# Comparing interface variants of a minibinder against fatty acid-binding protein 5

The target was fatty acid-binding protein 5: MATVQQLVGRWRLVESKGFDEYMKEVGVGMALRKVGAMAKPDCIITSDGKNLSIKTESTLKTTQFSCKLGEKFEETTADGRKTQTVCNFTDGALVQHQEWDGKESTITRKLEDGKLVVVCVMNNVTCTRVYEKVE

The starting minibinder was: MEELKRELVSAFIAIVRAHRSSEIILFKMLDVMDGFIDRVENSDYSESQKEEFLRFFLRKFQYYQKLAAEQERQ

Modelled complex:
């Protein structure tokens, strides 16, 4: 049975498609988009099955959120949005749904062929970022 | 263009001097740069000149962010 525990670990970005377009759709300013495009972050996922923490580490900064699966919380995103966020584990995927200012975005994290595949969607814009396990 | 570059550097220096937190410095430098982008968009600079300014921004941003991180750790 697939569980969120399968996503636990330190993951390093190796591929990114559509990130600038997604950040534009979200409303990220040009300065931060340029800086963000240069980043090659690690993503550290921890969980005990009920609690989830996702930490993003890069040479620019470290950000982190912690929550209980299924419970809404206020997230301050790396770009400074205050969102109402809920994370659920469904069908082998960790689904993070964000709402702010009448807008919404969904970030889905799943294992595919031993890699962490992160898909960000807002409206008709899709970003795919692929991470490999750090060993 | 050289005057605009000097204005950006002066703003970054002022931000680094005013704050201890590298996170605060990072976001304030980004806010300032968004303002410079508006000024450049309302200017008669060529596309080549706009690209030059963006590359200059990226170099200075990296330099001052690194400096801020080093100072914060001391």
């Amino acid at each position: 049975m697939a569980t969120v525990q399968q996503l636990v670990g330190r993951w390093r970005l190796v591929e990114s498609k559509g990130f600038d377009e997604y950040m534009k759709e979200v409303g990220v300013g040009m300065a931060l988009r340029k800086v963000g495009a240069m980043a090659k972050p690690d993503c550290i996922i921890t969980s005990d099955g009920k609690n989830l923490s996702i930490k993003t580490e890069s040479t620019l900064k470290t950000t982190q959120f912690s929550c209980k699966l299924g419970e809404k919380f206020e997230e301050t995103t790396a770009d400074g949005r205050k969102t109402q966020t809920v994370c659920n584990f469904t069908d082998g995927a960790l689904v993070q749904h964000q709402e702010w200012d009448g807008k919404e975005s969904t970030i889905t994290r799943k294992l595919e062929d031993g890699k962490l595949v992160v898909v960000c969607v807002m409206n008709n814009v899709t970003c795919t970022r692929v991470y490999e396990k750090v060993e | 263009m050289e005057e605009l570059k000097r204005e950006l550097v002066s703003a970054f220096i002022a931000i680094v001097r005013a704050h201890r937190s590298s996170e605060i410095i990072l976001f304030k430098m980004l806010d300032v740069m968004d303002g410079f982008i508006d000024r450049v968009e309302n200017s008669d600079y060529s596309e080549s000149q706009k690209e030059e300014f963006l590359r200059f921004f990226l170099r200075k941003f990296q330099y001052y962010q690194k400096l801020a991180a080093e100072q914060e750790r001391q």

All structures and outcomes here came from computation, and none was measured in an experiment.

## Helix 2 at the target's Leu32 and Lys61

The first candidate combined F27W and L30I in the binder's helix 2. Phe27 had rested against the target's Lys61, and Leu30 against its Ala31 and Leu32. Following these swaps, the target was predicted to be bound better than by the starting design.

Trp27 kept the target's Lys61 and added Leu32, while Ile30 added Val35 to the old contacts. The binder's Gln65 stopped leaning on target Leu60. Fuller coverage of the nonpolar patch probably helped, though neither swap could be credited alone. Both were carried forward into the reference, meaning the best design so far, on which each new candidate was built.

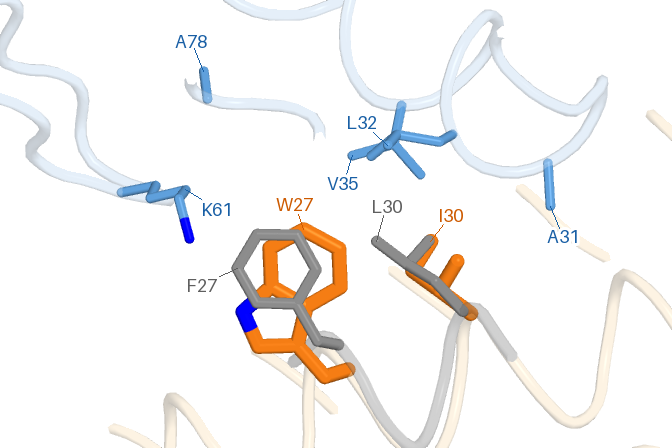
F27W and L30I, with old side chains in gray, new ones in orange, and target residues Ala31, Leu32, Val35, Lys61 and Ala78 in blue. Each close-up shows one of several predicted models, with close polar atoms joined by dashes; the text follows the consensus of the predictions, so the two can differ.

## The face meeting the target's helix

L58Y replaced a leucine in the binder's helix 3 that lay against the target's Lys34 and Met38. Once it was made, the binder was expected to grip more loosely than the reference. Tyr58 touched target Val35 and Met38. Elsewhere, the binder's Gln62 gained a hydrogen bond to target Thr59, and its Trp27 lost target Lys61. Such distant changes suggested that the larger ring had shifted how the binder sat. Leu58 stayed.

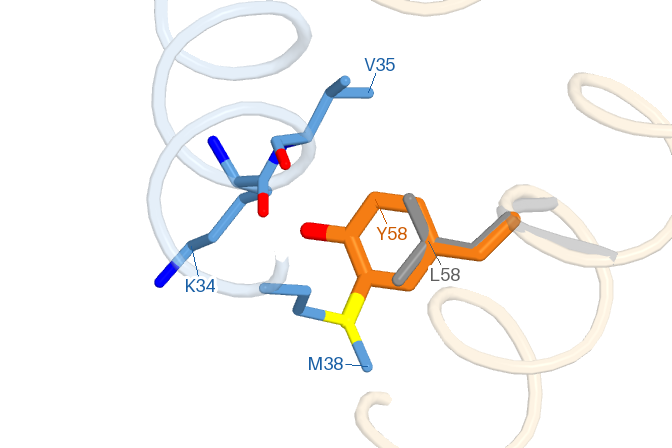
L58Y beside target Lys34, Val35 and Met38, with the old binder laid onto the new pose.

The next candidate paired W27F with F57M. Trp27 had touched the target's Leu32 and Lys61, and Phe57 its Ala31 and Val35. The prediction was that the pair weakened binding, so it was dropped. Phe27 kept only target Lys61 and Met57 found no lasting partner, although the binder's Gln65 regained target Leu60. A flexible methionine may have been a poor substitute for a flat ring, but the two effects were not separated.

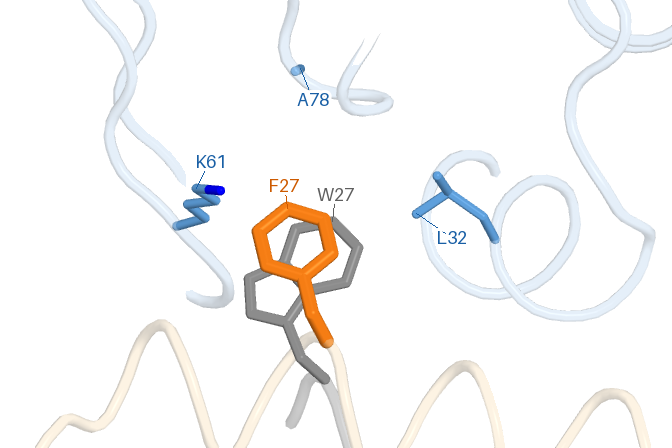
W27F near target Leu32, Lys61 and Ala78.

F57R changed only the binder's ring over target Ala31 and Val35. Under this swap, the computed affinity moved sharply downward, and Phe57 was retained. No reliable bound arrangement emerged, so there were no new contacts to inspect. A likely cause was the cost of stripping water from a charged arginine to set it against nonpolar side chains.

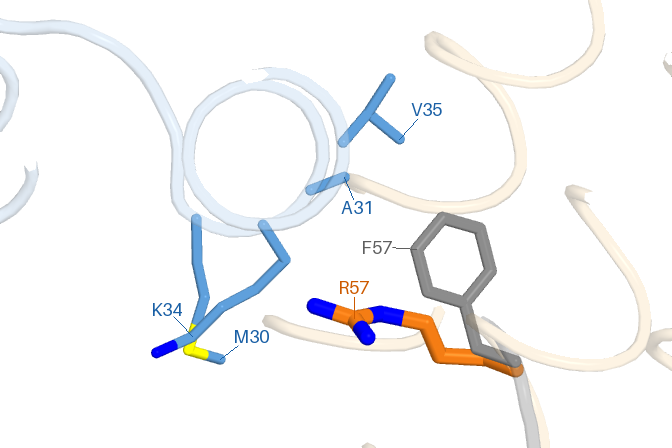
F57R laid onto the reference pose, by target Met30, Ala31, Lys34 and Val35.

F57M then came with L58R, altering both the ring over target Ala31 and Val35 and the leucine against target Lys34 and Met38. This variant was modelled as binding far less tightly than the reference and was set aside. Its placement on the target was uncertain. Arginine could have brought positive charge close to the target's Lys34 just as the neighboring ring was removed, though the blame could not be divided.

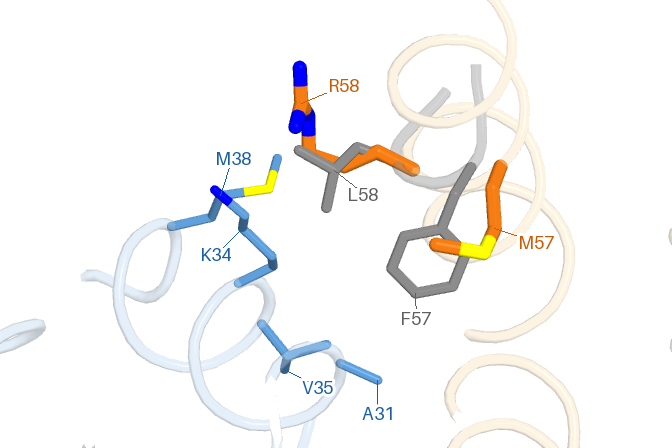
L58R and F57M with target Ala31, Lys34, Val35 and Met38.

Another candidate carried D34S, L58F and F61L. The binder's Asp34 had grazed target Gly29, Met30 and Ala31, its Leu58 had met target Lys34 and Met38, and its Phe61 had covered target Val35. Following these swaps, predicted binding was far worse than for the reference, and none was kept.

The complex could not be modelled with confidence. Enlarging one nonpolar side chain while shrinking another may have spoiled the fit of helix 3, and losing the aspartate may also have mattered.

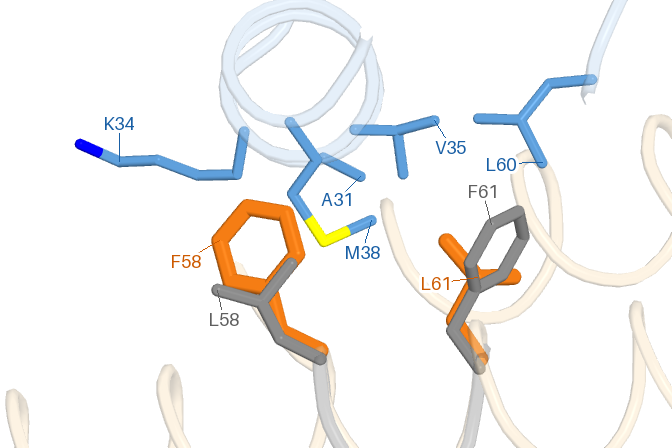
L58F and F61L laid onto the reference pose, among target Ala31, Lys34, Val35, Met38 and Leu60.

D34T altered just that aspartate, with its light contacts to target Gly29, Met30 and Ala31. With threonine in place, the binder was expected to hold the target more loosely than the reference did. Thr34 only brushed target Ala31. The binder's Met33 lost that alanine and its Trp27 lost target Lys61, while its Gln62 and Gln65 settled on target Leu60.

In the starting design, Asp34 had formed a hydrogen bond to the backbone of target Ala31. A carboxylate suits the exposed backbone NH groups at the start of a helix, and threonine probably filled that role less well. Asp34 remained.

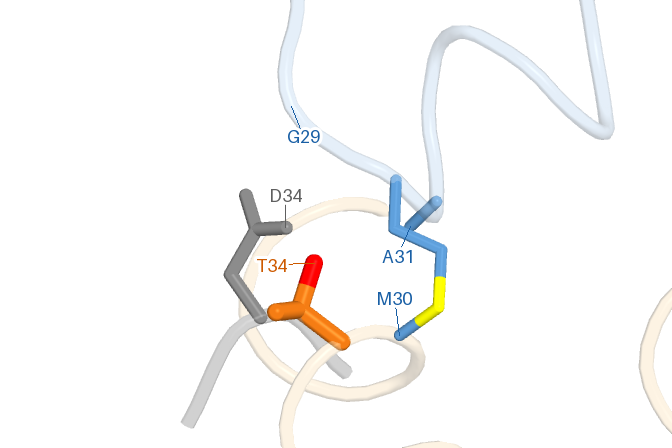
D34T next to target Gly29, Met30 and Ala31.

## Around the target's Leu60 and Lys61

L26F replaced a helix 2 leucine that only skimmed the target's Leu60. The calculations suggested that this swap strengthened binding greatly. Phe26 lay against target Leu32, Val35 and Lys61, spanning the helix and the nearby strand. The binder's Gln62 also gained target Leu60, while its Trp27 let go of target Lys61. The ring appeared to fill space that leucine had left open, and this candidate became the reference.

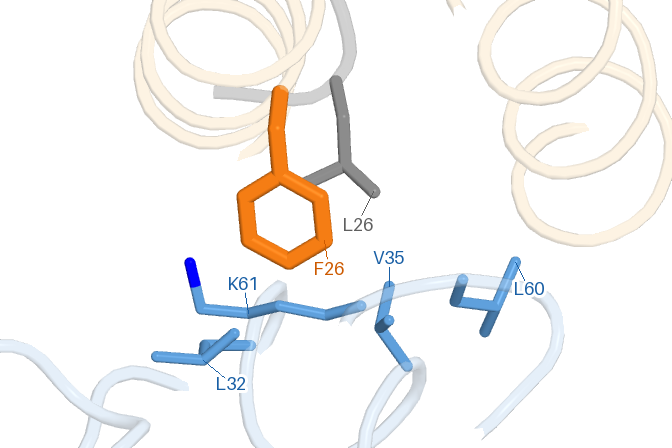
L26F among target Leu32, Val35, Leu60 and Lys61.

Q62V changed the helix 3 glutamine that now rested on target Leu60. Under this swap, the predicted affinity hardly moved. Val62 touched both Met38 and Leu60 of the target, but the added nonpolar contact brought no clear benefit, for reasons the contacts did not reveal. The reference kept Gln62.

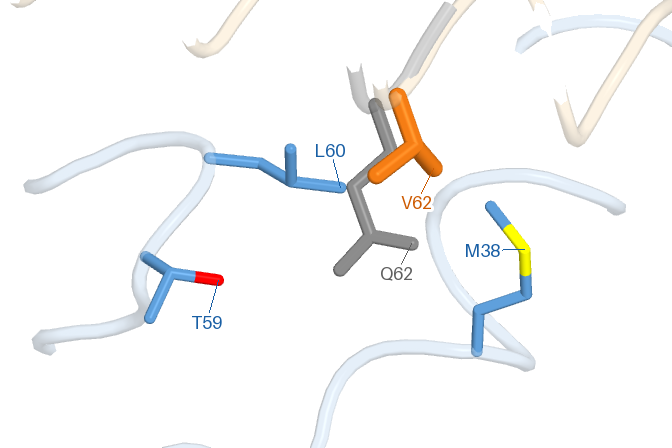
Q62V facing target Met38, Thr59 and Leu60.

E23D and M29K came together in helix 2. Glu23 had made glancing contact with the target's Lys61, and Met29 had no consistent target partner. The variant was computed to bind far less tightly than the reference and was discarded.

Neither new residue held on to the target. The binder's Phe26 lost target Leu32 and Lys61, while its Trp27 left target Asp79 and picked up Val35, Leu60 and Lys61. One reading was that a charge at position 29 disturbed the binder's own packing and displaced the rings, but M29K was never tested alone.

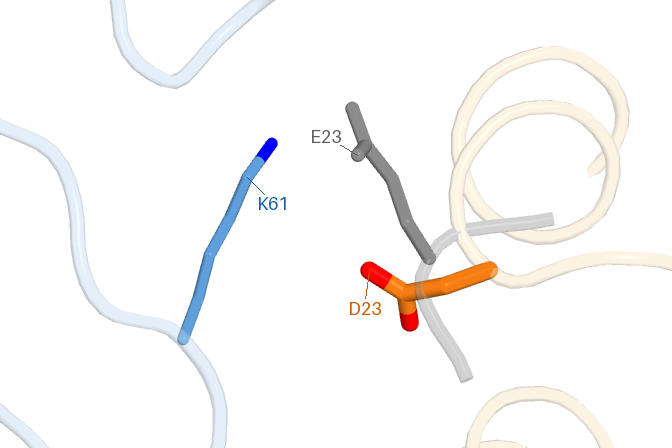
E23D beside target Lys61.

E23D was also combined with W27F. In the reference, Glu23 lightly touched target Lys61, and Trp27 lay on target Leu32, Asp79 and Gly80. Following these swaps, the target was predicted to be bound about as well as by the reference, which stayed unchanged.

Asp23 formed a salt bridge with target Lys61, and Phe27 met that lysine and target Asp79. Aspartate was tolerated in this setting, which pointed suspicion toward M29K in the previous candidate.

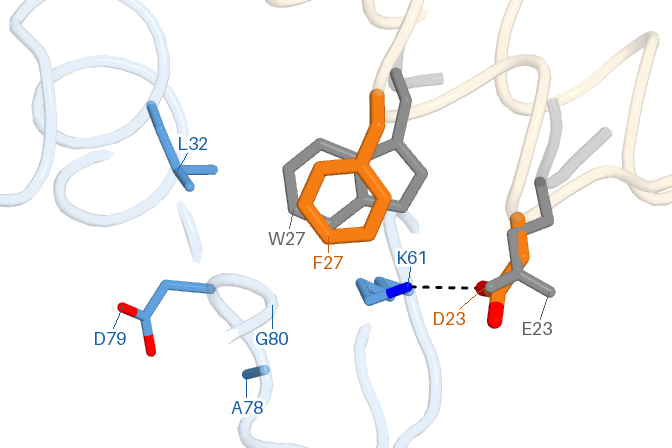
W27F and E23D with target Leu32, Lys61, Ala78, Asp79 and Gly80.

F26Y added a hydroxyl to the binder's ring between target Leu32, Val35 and Lys61. Once it was added, the modelled grip was looser than that of the reference. Tyr26 lost target Val35, as did the binder's Leu58, and its Ile30 lost target Ala31. A new salt bridge from binder Glu23 to target Lys61 evidently did not compensate. The hydroxyl was probably too polar or too bulky for this spot, so Phe26 stayed.

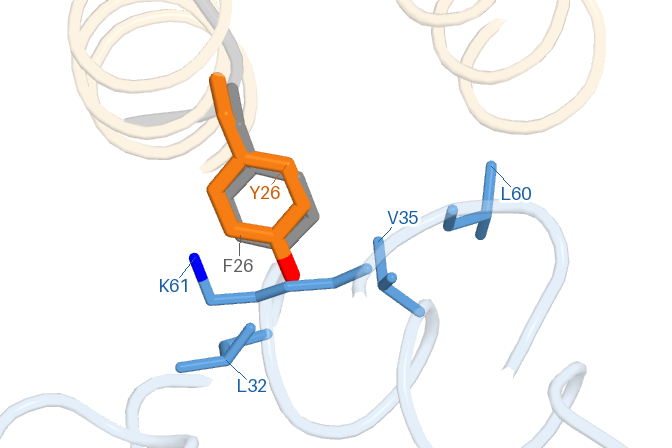
F26Y among target Leu32, Val35, Leu60 and Lys61.

## Along helix 3 and the interface rim

L54D, Q62V and A69I were spread along helix 3. Leu54 had leaned on the target's Lys34 and Gln62 on its Leu60, while Ala69 had no regular contact. Under these swaps, the predicted affinity moved upward, and all three entered the reference.

Asp54 formed a salt bridge with target Lys34, Val62 touched target Met38 and Leu60, and Ile69 reached that same leucine. The binder's Trp27 regained target Lys61, its Ile37 gained target Lys34, and its Gln65 hydrogen-bonded to the backbone of target Leu60, although its Ile30 lost target Val35. Since Q62V alone had made little difference, the gain plausibly came from the charge pair, the longer side chain at 69, or the swaps acting together.

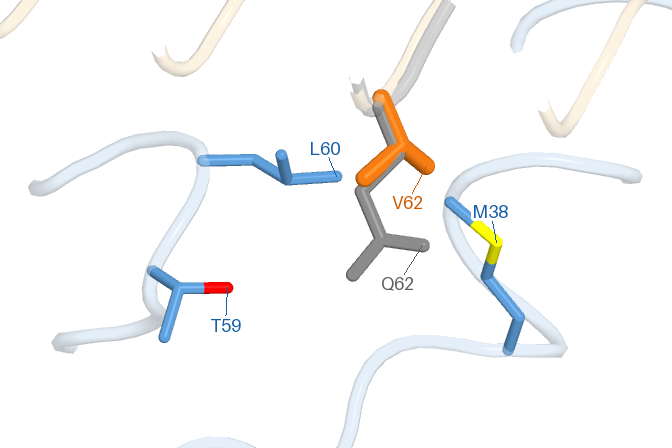
Q62V, from the triple swap, by target Met38, Thr59 and Leu60.

G35V replaced a helix 2 glycine that had no stable contact with the target. The prediction was that it left binding essentially unchanged. The new valine found no partner either, presumably because this position lay outside the interface, and it was not adopted.

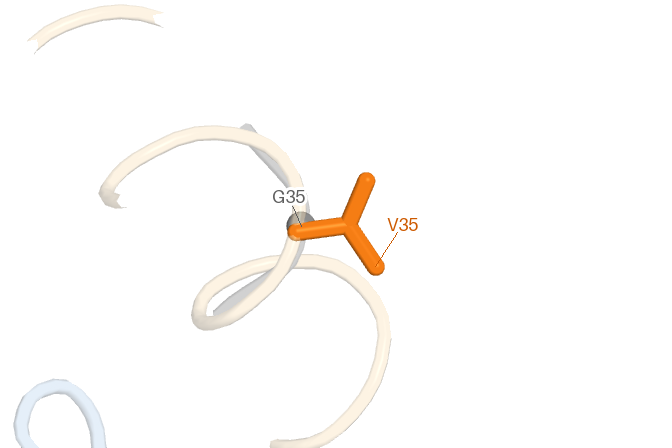
G35V on the binder, with no target residue near enough to draw.

W27F returned alongside V62T. Trp27 now touched target Leu32, Lys61, Ala78 and Asp79, and Val62 touched target Met38 and Leu60. This variant was expected to bind about as tightly as the reference and did not replace it.

Phe27 kept target Lys61 and Asp79, and Thr62 kept target Leu60. Gains elsewhere may have offset the losses: the binder's Glu23 formed a salt bridge with target Lys61, its Ile30 reached target Val35, and its Phe57 reached target Lys34.

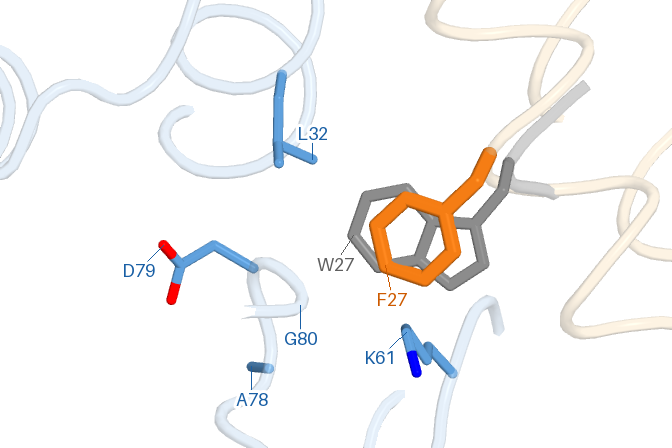
W27F, from the pairing with V62T, near target Leu32, Lys61, Ala78, Asp79 and Gly80.

A further candidate joined W27F with G35A and K66L. Trp27 had the partners just described, Gly35 had none, and Lys66 grazed target Thr59 and Leu60. Following these swaps, computed binding roughly matched the reference, and none was carried forward. Phe27 again met target Lys61 and Asp79, Leu66 rested on target Leu60, and the binder's Glu23 paired with target Lys61. The smaller ring seemed adequate in this setting too.

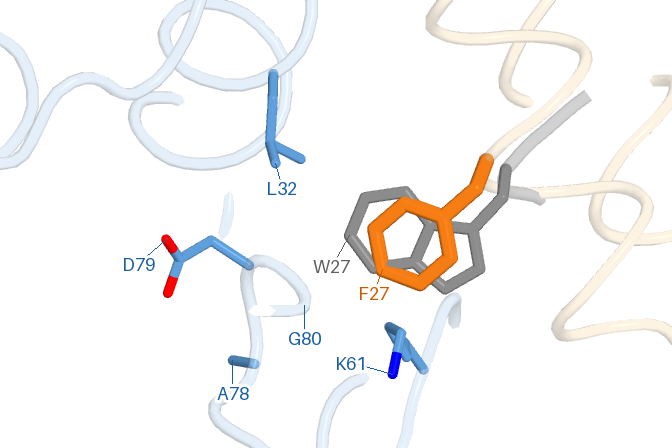
W27F, from the combination with G35A and K66L, near target Leu32, Lys61, Ala78, Asp79 and Gly80.

K66L was also made alone, replacing the binder's lysine at the edge of target Thr59 and Leu60. With it in place, the binder was predicted to grip about as tightly as the reference. Leu66 sat more fully against both loop residues, but this rim position may have been too exposed for that to matter. Lys66 stayed.

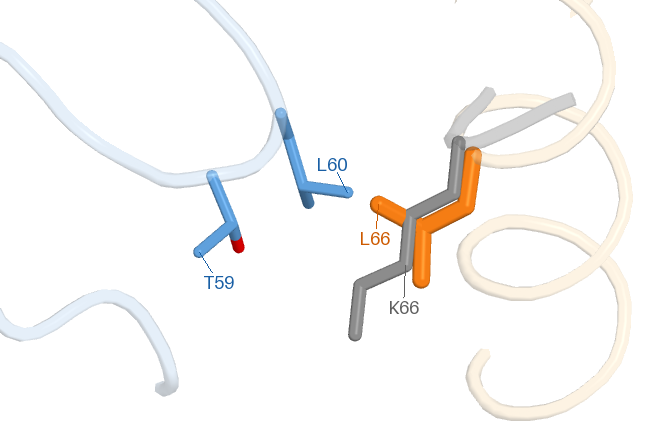
K66L beside target Thr59 and Leu60.

## The interface as a whole

The best design overall carried L26F, F27W, L30I, L54D, Q62V and A69I, and was predicted to bind far better than the start, with a confidently modelled interface.

Its sequence was: MEELKRELVSAFIAIVRAHRSSEIIFWKMIDVMDGFIDRVENSDYSESQKEEFDRFFLRKFVYYQKLAIEQERQ

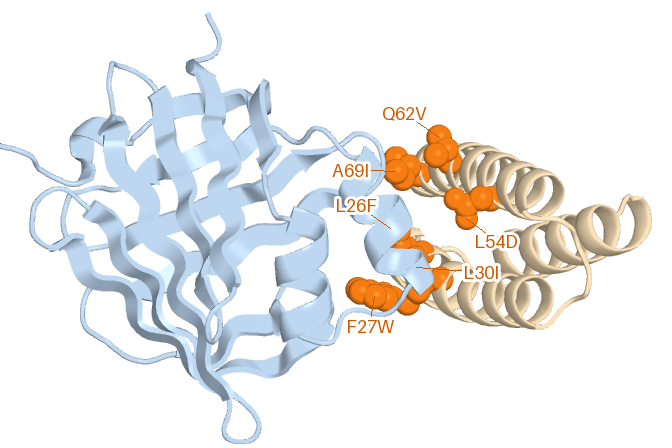
The whole final complex, with the target in pale blue, the binder in pale orange, and side chains that differ from the start as orange spheres.

The predictions favored a nonpolar face covering the target's Ala31, Leu32, Val35, Met38 and Leu60. The clearest preference was for phenylalanine at binder position 26, over both leucine and tyrosine. Position 27 accepted tryptophan or, in several combinations, phenylalanine. The binder's Ile30, Met33, Ile37, Leu58 and Phe61 covered the target's helix, and its Val62 and Ile69 met target Leu60. Keeping the binder's Phe57 was also favored, although it was not among the final contacts.

At the edges, the favored polar groups had specific partners: binder Asp34 with the backbone of target Ala31, binder Gln65 with the backbone of target Leu60, and binder Asp54 with target Lys34. The swaps tried at binder positions 35 and 66 offered little. The predictions argued against arginine at 57, tyrosine at 26 or 58, and threonine at 34. Less certainly, because these came only in combinations, they also argued against positive charge at 29 or 58 and against reshaping the side chains at 57, 58 and 61.